# Side-chain changes in a minibinder against a bacterial VOC domain-containing protein

The target is a bacterial VOC domain-containing protein.

Target sequence: MAVTRIVSDLSSSSLEAAQRFYTEVLGLEVVMDHGWIVTLASPTDPSSQISVMTHDAHAPVVPDVSVEVDDLDAAYEAAVQRGDTIVYPVTEEPWGVRRFFAADPDGHVINILSHRREQ

Starting binder: MSEKERREEIRRMAERVFERFEKKGKVPENYEKNKKDFVKFLQLNQGRVKSEEDAEKIFREVMLPQ

The two are predicted to dock like this:
């Protein structure tokens, strides 16, 4: 099992105001807008990105960080064996990821995800 | 290949990738805006794109929610 991507998640009361800050101060580009979440990324480095959202579409909270792994079931089993709090159960989302949220020992909410295998 | 021809090649590739994910139901609201933004972003990153597989990798990194 390996981590392949880490993305910071930021909650926001105004996606418009957040977009102006990140575009004007840091030169990020808005690359995706799903209405409840936007992705802002470096124009020269796709992996340098953040997510800003008003709420999570399906989960009860906005996570603090999103972590993509290549073996979600292994990560889930490890969290359960440790007795970690599962904030959002393993769910297959309509946008093509499988994910769950767990709380770390300090209460940070971690969205752990993998992309669904393509046909 | 001229810069104009390369830019157009990347645009067509970006549109093919975007439309493939749209057919799978993975492209949300603001379809026209998100497609335009992806085309622009892929053109800004054209040096990373040697094949449509590279374009698809970038799509997964920036166009899909977590």
């Amino acid at each position: 099992m390996a981590v392949t991507r880490i993305v910071s998640d930021l909650s926001s009361s105004s996606l418009e105001a957040a977009q102006r800050f990140y575009t004007e101060v840091l030169g990020l580009e808005v690359v995706m807008d799903h209405g409840w979440i936007v992705t802002l990324a470096s124009p020269t480095d796709p992996s340098s990105q953040i997510s800003v959202m008003t709420h999570d579409a399906h989960a009860p909270v906005v996570p603090d960080v999103s972590v993509e792994v290549d073996d979600l079931d292994a990560a889930y089993e490890a969290a359960v064996q440790r007795g970690d709090t599962i904030v959002y159960p393993v769910t297959e989302e309509p946008w093509g990821v499988r994910r769950f949220f767990a709380a770390d020992p300090d209460g940070h909410v971690i969205n752990i995800l993998s992309h669904r295998r393509e046909q | 290949m001229s810069e104009k021809e390369r830019r157009e090649e990347i645009r067509r590739m970006a549109e093919r990738v975007f439309e493939r994910f749209e057919k799978k139901g993975k492209v949300p609201e603001n379809y026209e805006k998100n497609k335009k933004d992806f085309v622009k972003f892929l053109q800004l990153n054209q040096g990373r794109v040697k094949s449509e597989e590279d374009a698809e990798k970038i799509f997964r990194e920036v166009m899909l929610p977590q």

All structures and binding effects here come from computer predictions of the complex, not from measurements.

## Step 1: N34M+F41I+Q66H

Binder Asn34 hydrogen-bonds to the backbone of target Asp33, Phe41 covers target Val31, Ala41, Pro43 and Pro46, and the terminal Gln66 bonds to target Ser51. The variant's predicted affinity comes out about even with the start, which remains the running best.

Met34 loses the hydrogen bond and Ile41 keeps only target Val31 and Pro46, while His66 adds target Val7. Gains and losses may cancel.

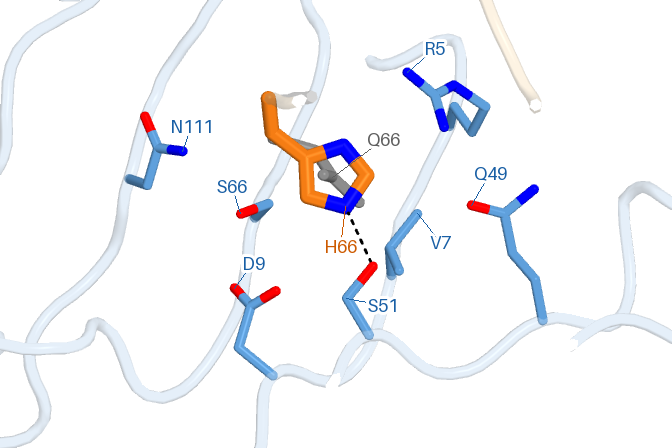
Q66H, with the old side chain gray, the new one orange and target residues, including Val7, Ser51 and Ser66, blue. These views use one predicted model apiece and draw its polar contacts as dashes; the discussion ignores those that don't recur across predictions.

## Step 2: E61L+Q66H

Binder Glu61 bonds through its backbone to target Gln49, and Gln66 rests against target Ser66 and Leu113. In the model, the binder bearing both changes performs like the running best, so neither is kept.

Leu61 adds a backbone bond to target Arg5, and His66 a bond to target Ser66. Extra hydrogen bonds apparently do not guarantee a gain.

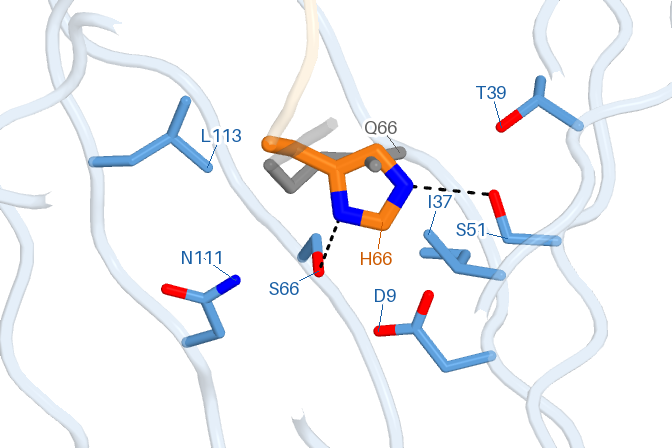
Q66H beside target Ser51, Ser66 and Leu113.

## Step 3: F21L+F41E

Binder Phe21 only grazes target Glu118, whereas Phe41 lies on the patch around target Val31 and Pro46. The pair is predicted to make a looser binder than the running best and is dropped.

The complex cannot be modelled reliably. I suspect the cost of putting a carboxylate on a nonpolar patch, though F21L may contribute.

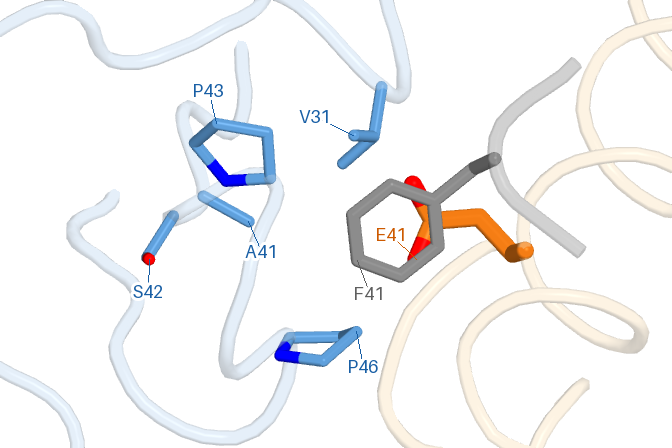
F41E with target Val31, Ala41, Pro43 and Pro46.

## Step 4: P28E+N34Y+V62W

Binder Pro28 touches target His34, Asn34 bonds to target Asp33, and Val62 sits against target Val31 and Pro46. Computationally, this variant binds less favorably than the running best and is set aside.

No dependable binding geometry emerges. Tryptophan may be too large for the valine's space, but any of the three changes could be responsible.

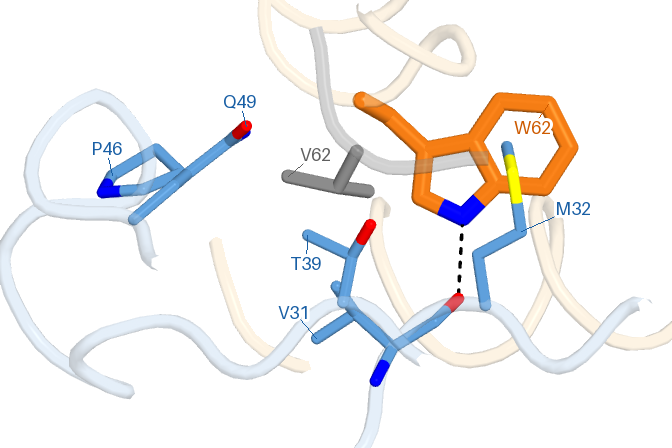
V62W near target Val31, Met32 and Pro46.

## Step 5: D37E+R48F+P65W

Binder Asp37 contacts target Val31, Arg48 forms a salt bridge with target Asp45, and Pro65 nestles against target Trp36 and Trp95. As I read the prediction, this set is a large loss for binding, and the running best stands.

The binder's placement becomes uncertain. Removing a salt bridge and crowding two tryptophans with a third are both plausible causes.

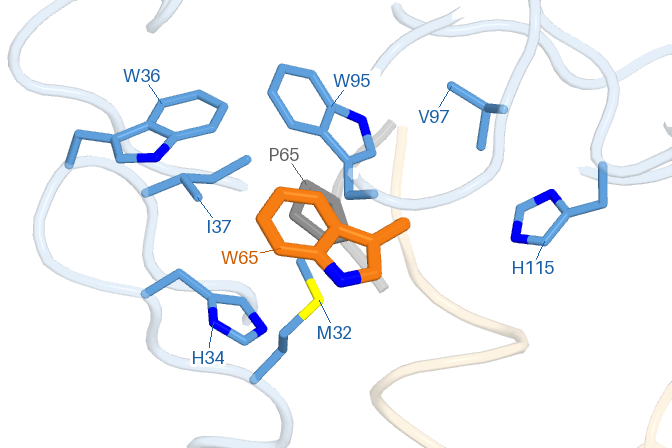
P65W with target His34, Trp36 and Trp95.

## Step 6: A55V+E61P

In the binder's third helix, Ala55 has no consistent target contact, and the Glu61 backbone bonds to target Gln49. Predicted affinity comes out far behind the running best, so both changes are discarded.

There is no trustworthy complex to inspect. Proline lacks an amide hydrogen and may distort the helix leading into the binder's tail, although its effect is not isolated.

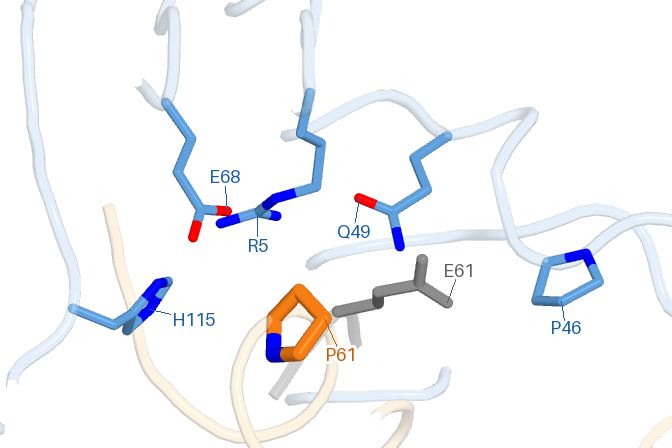
E61P near target Arg5, Pro46 and Gln49.

## Step 7: E61L+M63G

Binder Glu61 offers only its backbone bond to target Gln49, while Met63 leans on target Met32. In the model, the binder bearing this pair outperforms the running best and replaces it.

Leu61 keeps that bond, adds one to target Arg5, and touches target Arg5, Pro46 and Ser47. The Gly63 backbone bonds to target His34. Since E61L brings no gain alongside Q66H, glycine's flexibility may be what matters, alone or with the leucine.

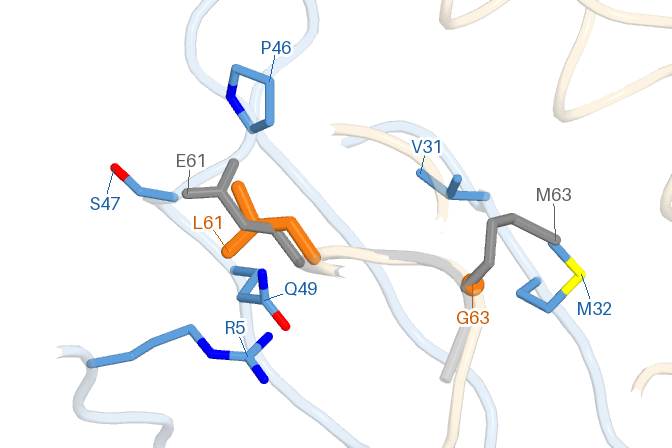
E61L+M63G with target Arg5, Met32, Pro46 and Gln49.

## Step 8: N34L+L44F+R60K

Binder Asn34 bonds to the backbone of target Asp33, Leu44 contacts target Glu29 and Pro43, and Arg60 pairs with target Glu118. These changes are expected to make a much looser binder than the running best and are not kept.

The model settles on no clear arrangement. Leucine cannot make asparagine's hydrogen bond, but step 1 tolerates losing it, so that alone seems insufficient.

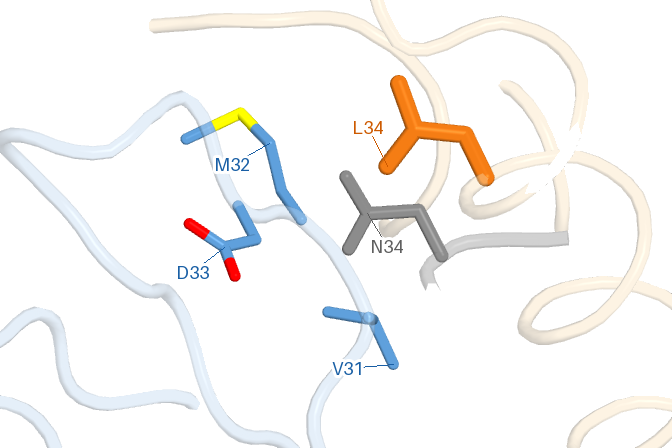
N34L beside target Val31, Met32 and Asp33.

## Step 9: N45V+Q66I

Binder Asn45 bonds to the backbone of target Pro43, and Gln66 lies against target Ser66 and Leu113. Computationally, the variant binds comparably to the running best, which stays.

Val45 trades the bond for nonpolar contact with the same proline, and Ile66 adds target Ile37. Binder Lys26 also gains hydrogen bonds, which may help compensate.

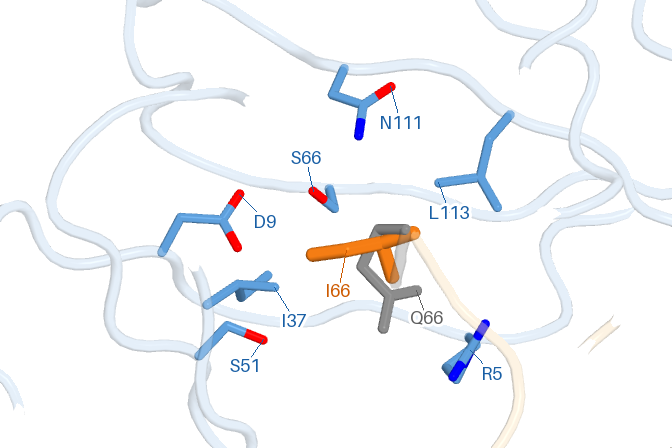
Q66I among target Ile37, Ser66 and Leu113.

## Step 10: K26M+D37N

Binder Lys26 bonds to the backbone of target Pro94 and lies along target Trp95, while Asp37 touches target Val31. The way I see it, the pair is a predicted gain for binding, and it becomes the running best.

Met26 keeps the tryptophan contact without carrying a charge, and Asn37 adds a bond to the backbone of target Val30. An amide can donate a hydrogen bond where a carboxylate cannot, but either change could explain the gain.

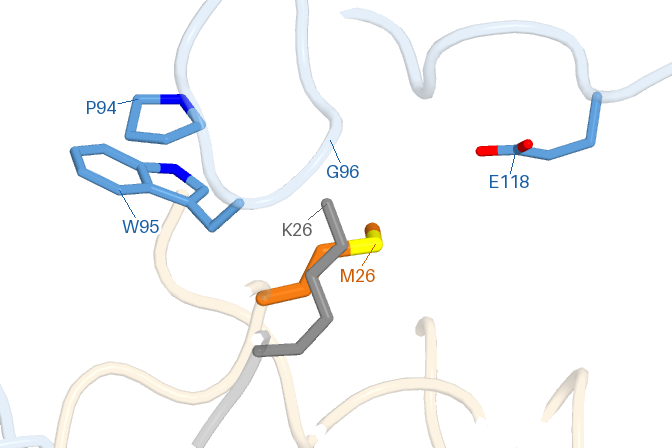
K26M with target Pro94, Trp95 and Gly96.

## Step 11: R11K+Q66H

Binder Arg11 makes no lasting target contact, while Gln66 bonds to target Ser51 and, through its backbone, to target Trp95 and Arg99. Modelled affinity comes out behind the running best, and the pair is dropped.

His66 gains target Val7 and Asn111 but gives up the Trp95 bond. Binder Arg60 also loses its backbone bond to target His115, which may account for some of the cost.

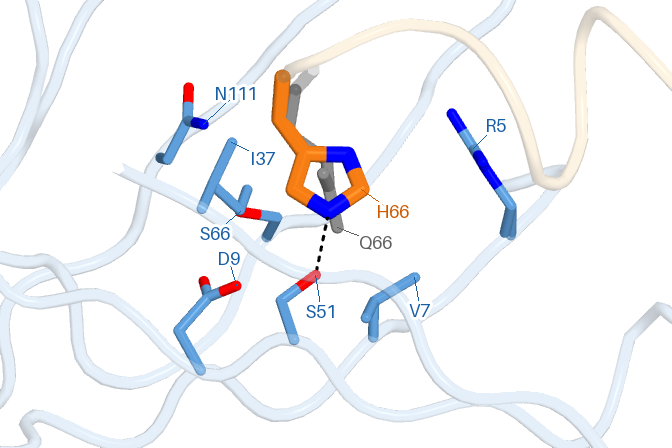
Q66H near target Val7, Ser51 and Asn111.

## Step 12: S51T+Q66H

The binder's own Ser51 sits in a loop without a stable target contact, and Gln66 again starts bonded to target Ser51. The binder bearing these changes is predicted to underperform the running best, so neither carries forward.

His66 reaches target Val7, Asp9 and Ile37, yet the bond from binder Arg60 to target His115 disappears again. A richer local fit may not offset a loss nearby.

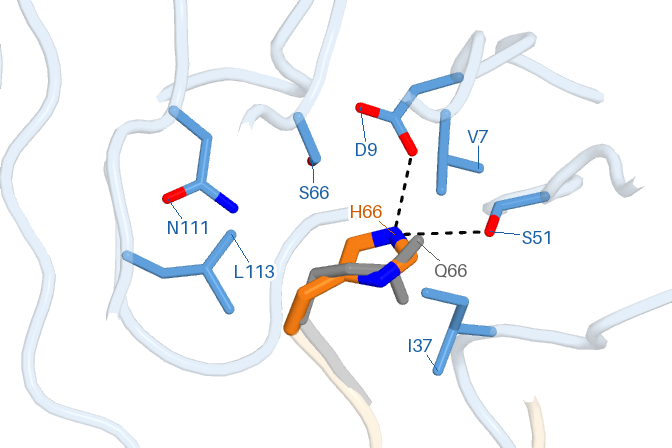
Q66H with target Val7, Asp9 and Ile37.

## Step 13: E29Q+N30D+L44R

Binder Glu29 touches target His34, Asn30 bonds to the backbone of target Asp33, and Leu44 meets target Glu29 and Pro43. By prediction, this set loosens binding relative to the running best, and it is rejected.

Gln29 gains a bond to the backbone of target His34, but Asp30 loses its hydrogen bond. Arg44 pairs with target Glu29 while binder Lys40 loses that partner, so the new salt bridge probably just replaces an existing one.

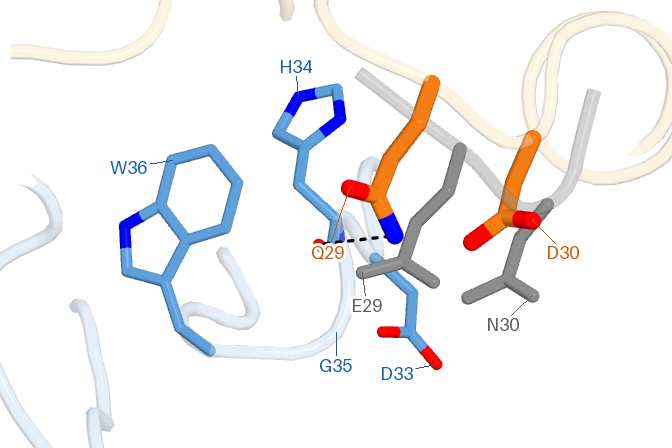
E29Q+N30D beside target Asp33, His34 and Gly35.

## Step 14: N30D+F41L+L44F

Binder Asn30 bonds to target Asp33, Phe41 spans target Glu29, Val31, Ala41, Ser42 and Pro46, and Leu44 touches target Glu29 and Pro43. Computationally, the variant binds far less favorably than the running best and is discarded.

Asp30 loses regular contact, Leu41 covers less of the patch, and Phe44 shifts toward target Thr44. Binder Arg48 also loses its salt bridge to target Asp45, suggesting that the second helix sits less snugly.

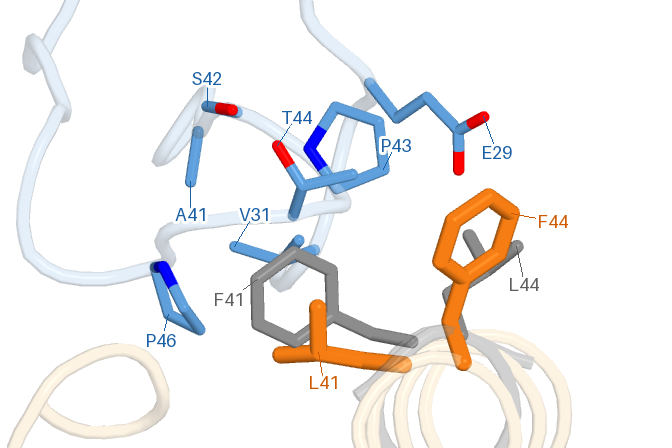
F41L+L44F with target Val31, Pro43, Thr44 and Pro46.

## Step 15: V27I+E29Q+Q66H

Binder Val27 skims target His34, Glu29 rests against that histidine, and Gln66 bonds to target Ser51. I read this combination as a computed gain for binding, and it becomes the running best.

Ile27 remains peripheral, Gln29 bonds to the backbone of target His34, and His66 bonds to target Asp9, Ser51 and Ser66. Unlike in steps 11 and 12, binder Arg60 keeps its bond to target His115. E29Q and Q66H both appear in losing variants, so their value seems to depend on context.

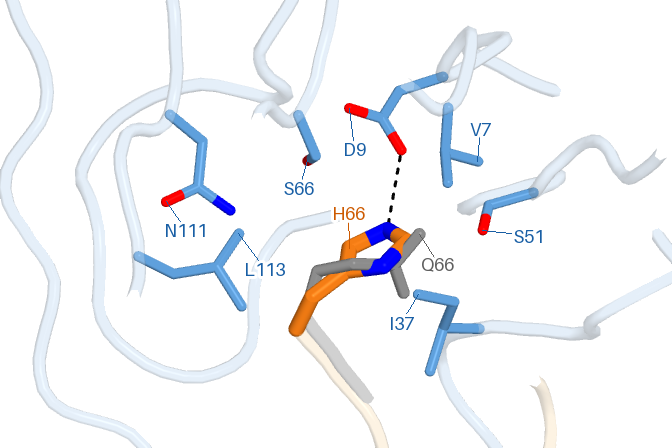
Q66H among target Asp9, Ser51 and Ser66.

## Step 16: F38I+G63P

Binder Phe38 presses against target Met32, and the Gly63 backbone bonds to target His34. Predicted affinity comes out far behind the running best, so the pair is left out.

Ile38 loses the methionine, while Pro63 touches it and keeps the backbone bond. Binder Met26, Phe41 and Asn45 each lose some contact, suggesting that the missing aromatic ring, the stiffer tail or both disturb the wider fit.

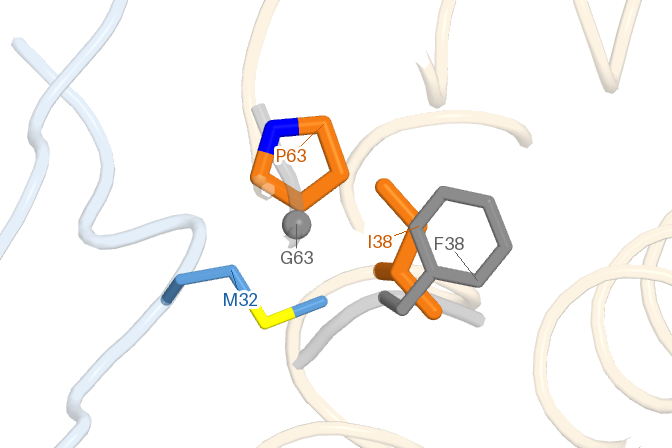
F38I+G63P beside target Met32.

## The final design

The best design overall comes from step 15 and carries K26M+V27I+E29Q+D37N+E61L+M63G+Q66H. It is predicted to bind far better than the start, with a confidently modelled interface.

Final binder: MSEKERREEIRRMAERVFERFEKKGMIPQNYEKNKKNFVKFLQLNQGRVKSEEDAEKIFRLVGLPH

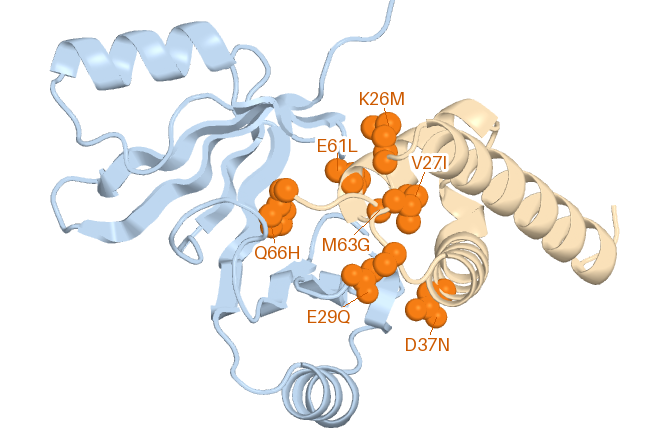
The final complex, with the target pale blue, the binder pale orange and side chains that differ from the start as orange spheres.

## What this target wants from a binder

The predictions favor a nonpolar center, with binder Phe41 and Val62 on target Val31 and Pro46, Leu44 on target Pro43, and Phe18, Phe38 and Phe59 around target Met32. At its edges, binder Lys40 and Arg48 pair with target Glu29 and Asp45, while neutral amides at binder positions 29, 30, 34 and 45 bond to the backbone of target loops.

Near the binder's C-terminus, they favor Leu61 together with a flexible Gly63, and a compact Pro65 against target Trp36 and Trp95, the latter also touched by binder Met26. His66 suits the polar site at target Asp9, Ser51 and Ser66, but comes out ahead only alongside V27I+E29Q.

The models argue against acidic residues at binder positions 30 and 41, proline at 61 or 63, bulky aromatics at 44, 48, 62 or 65, and shrinking Phe38. Each warning comes from changes made in combination, so treat it as an inference.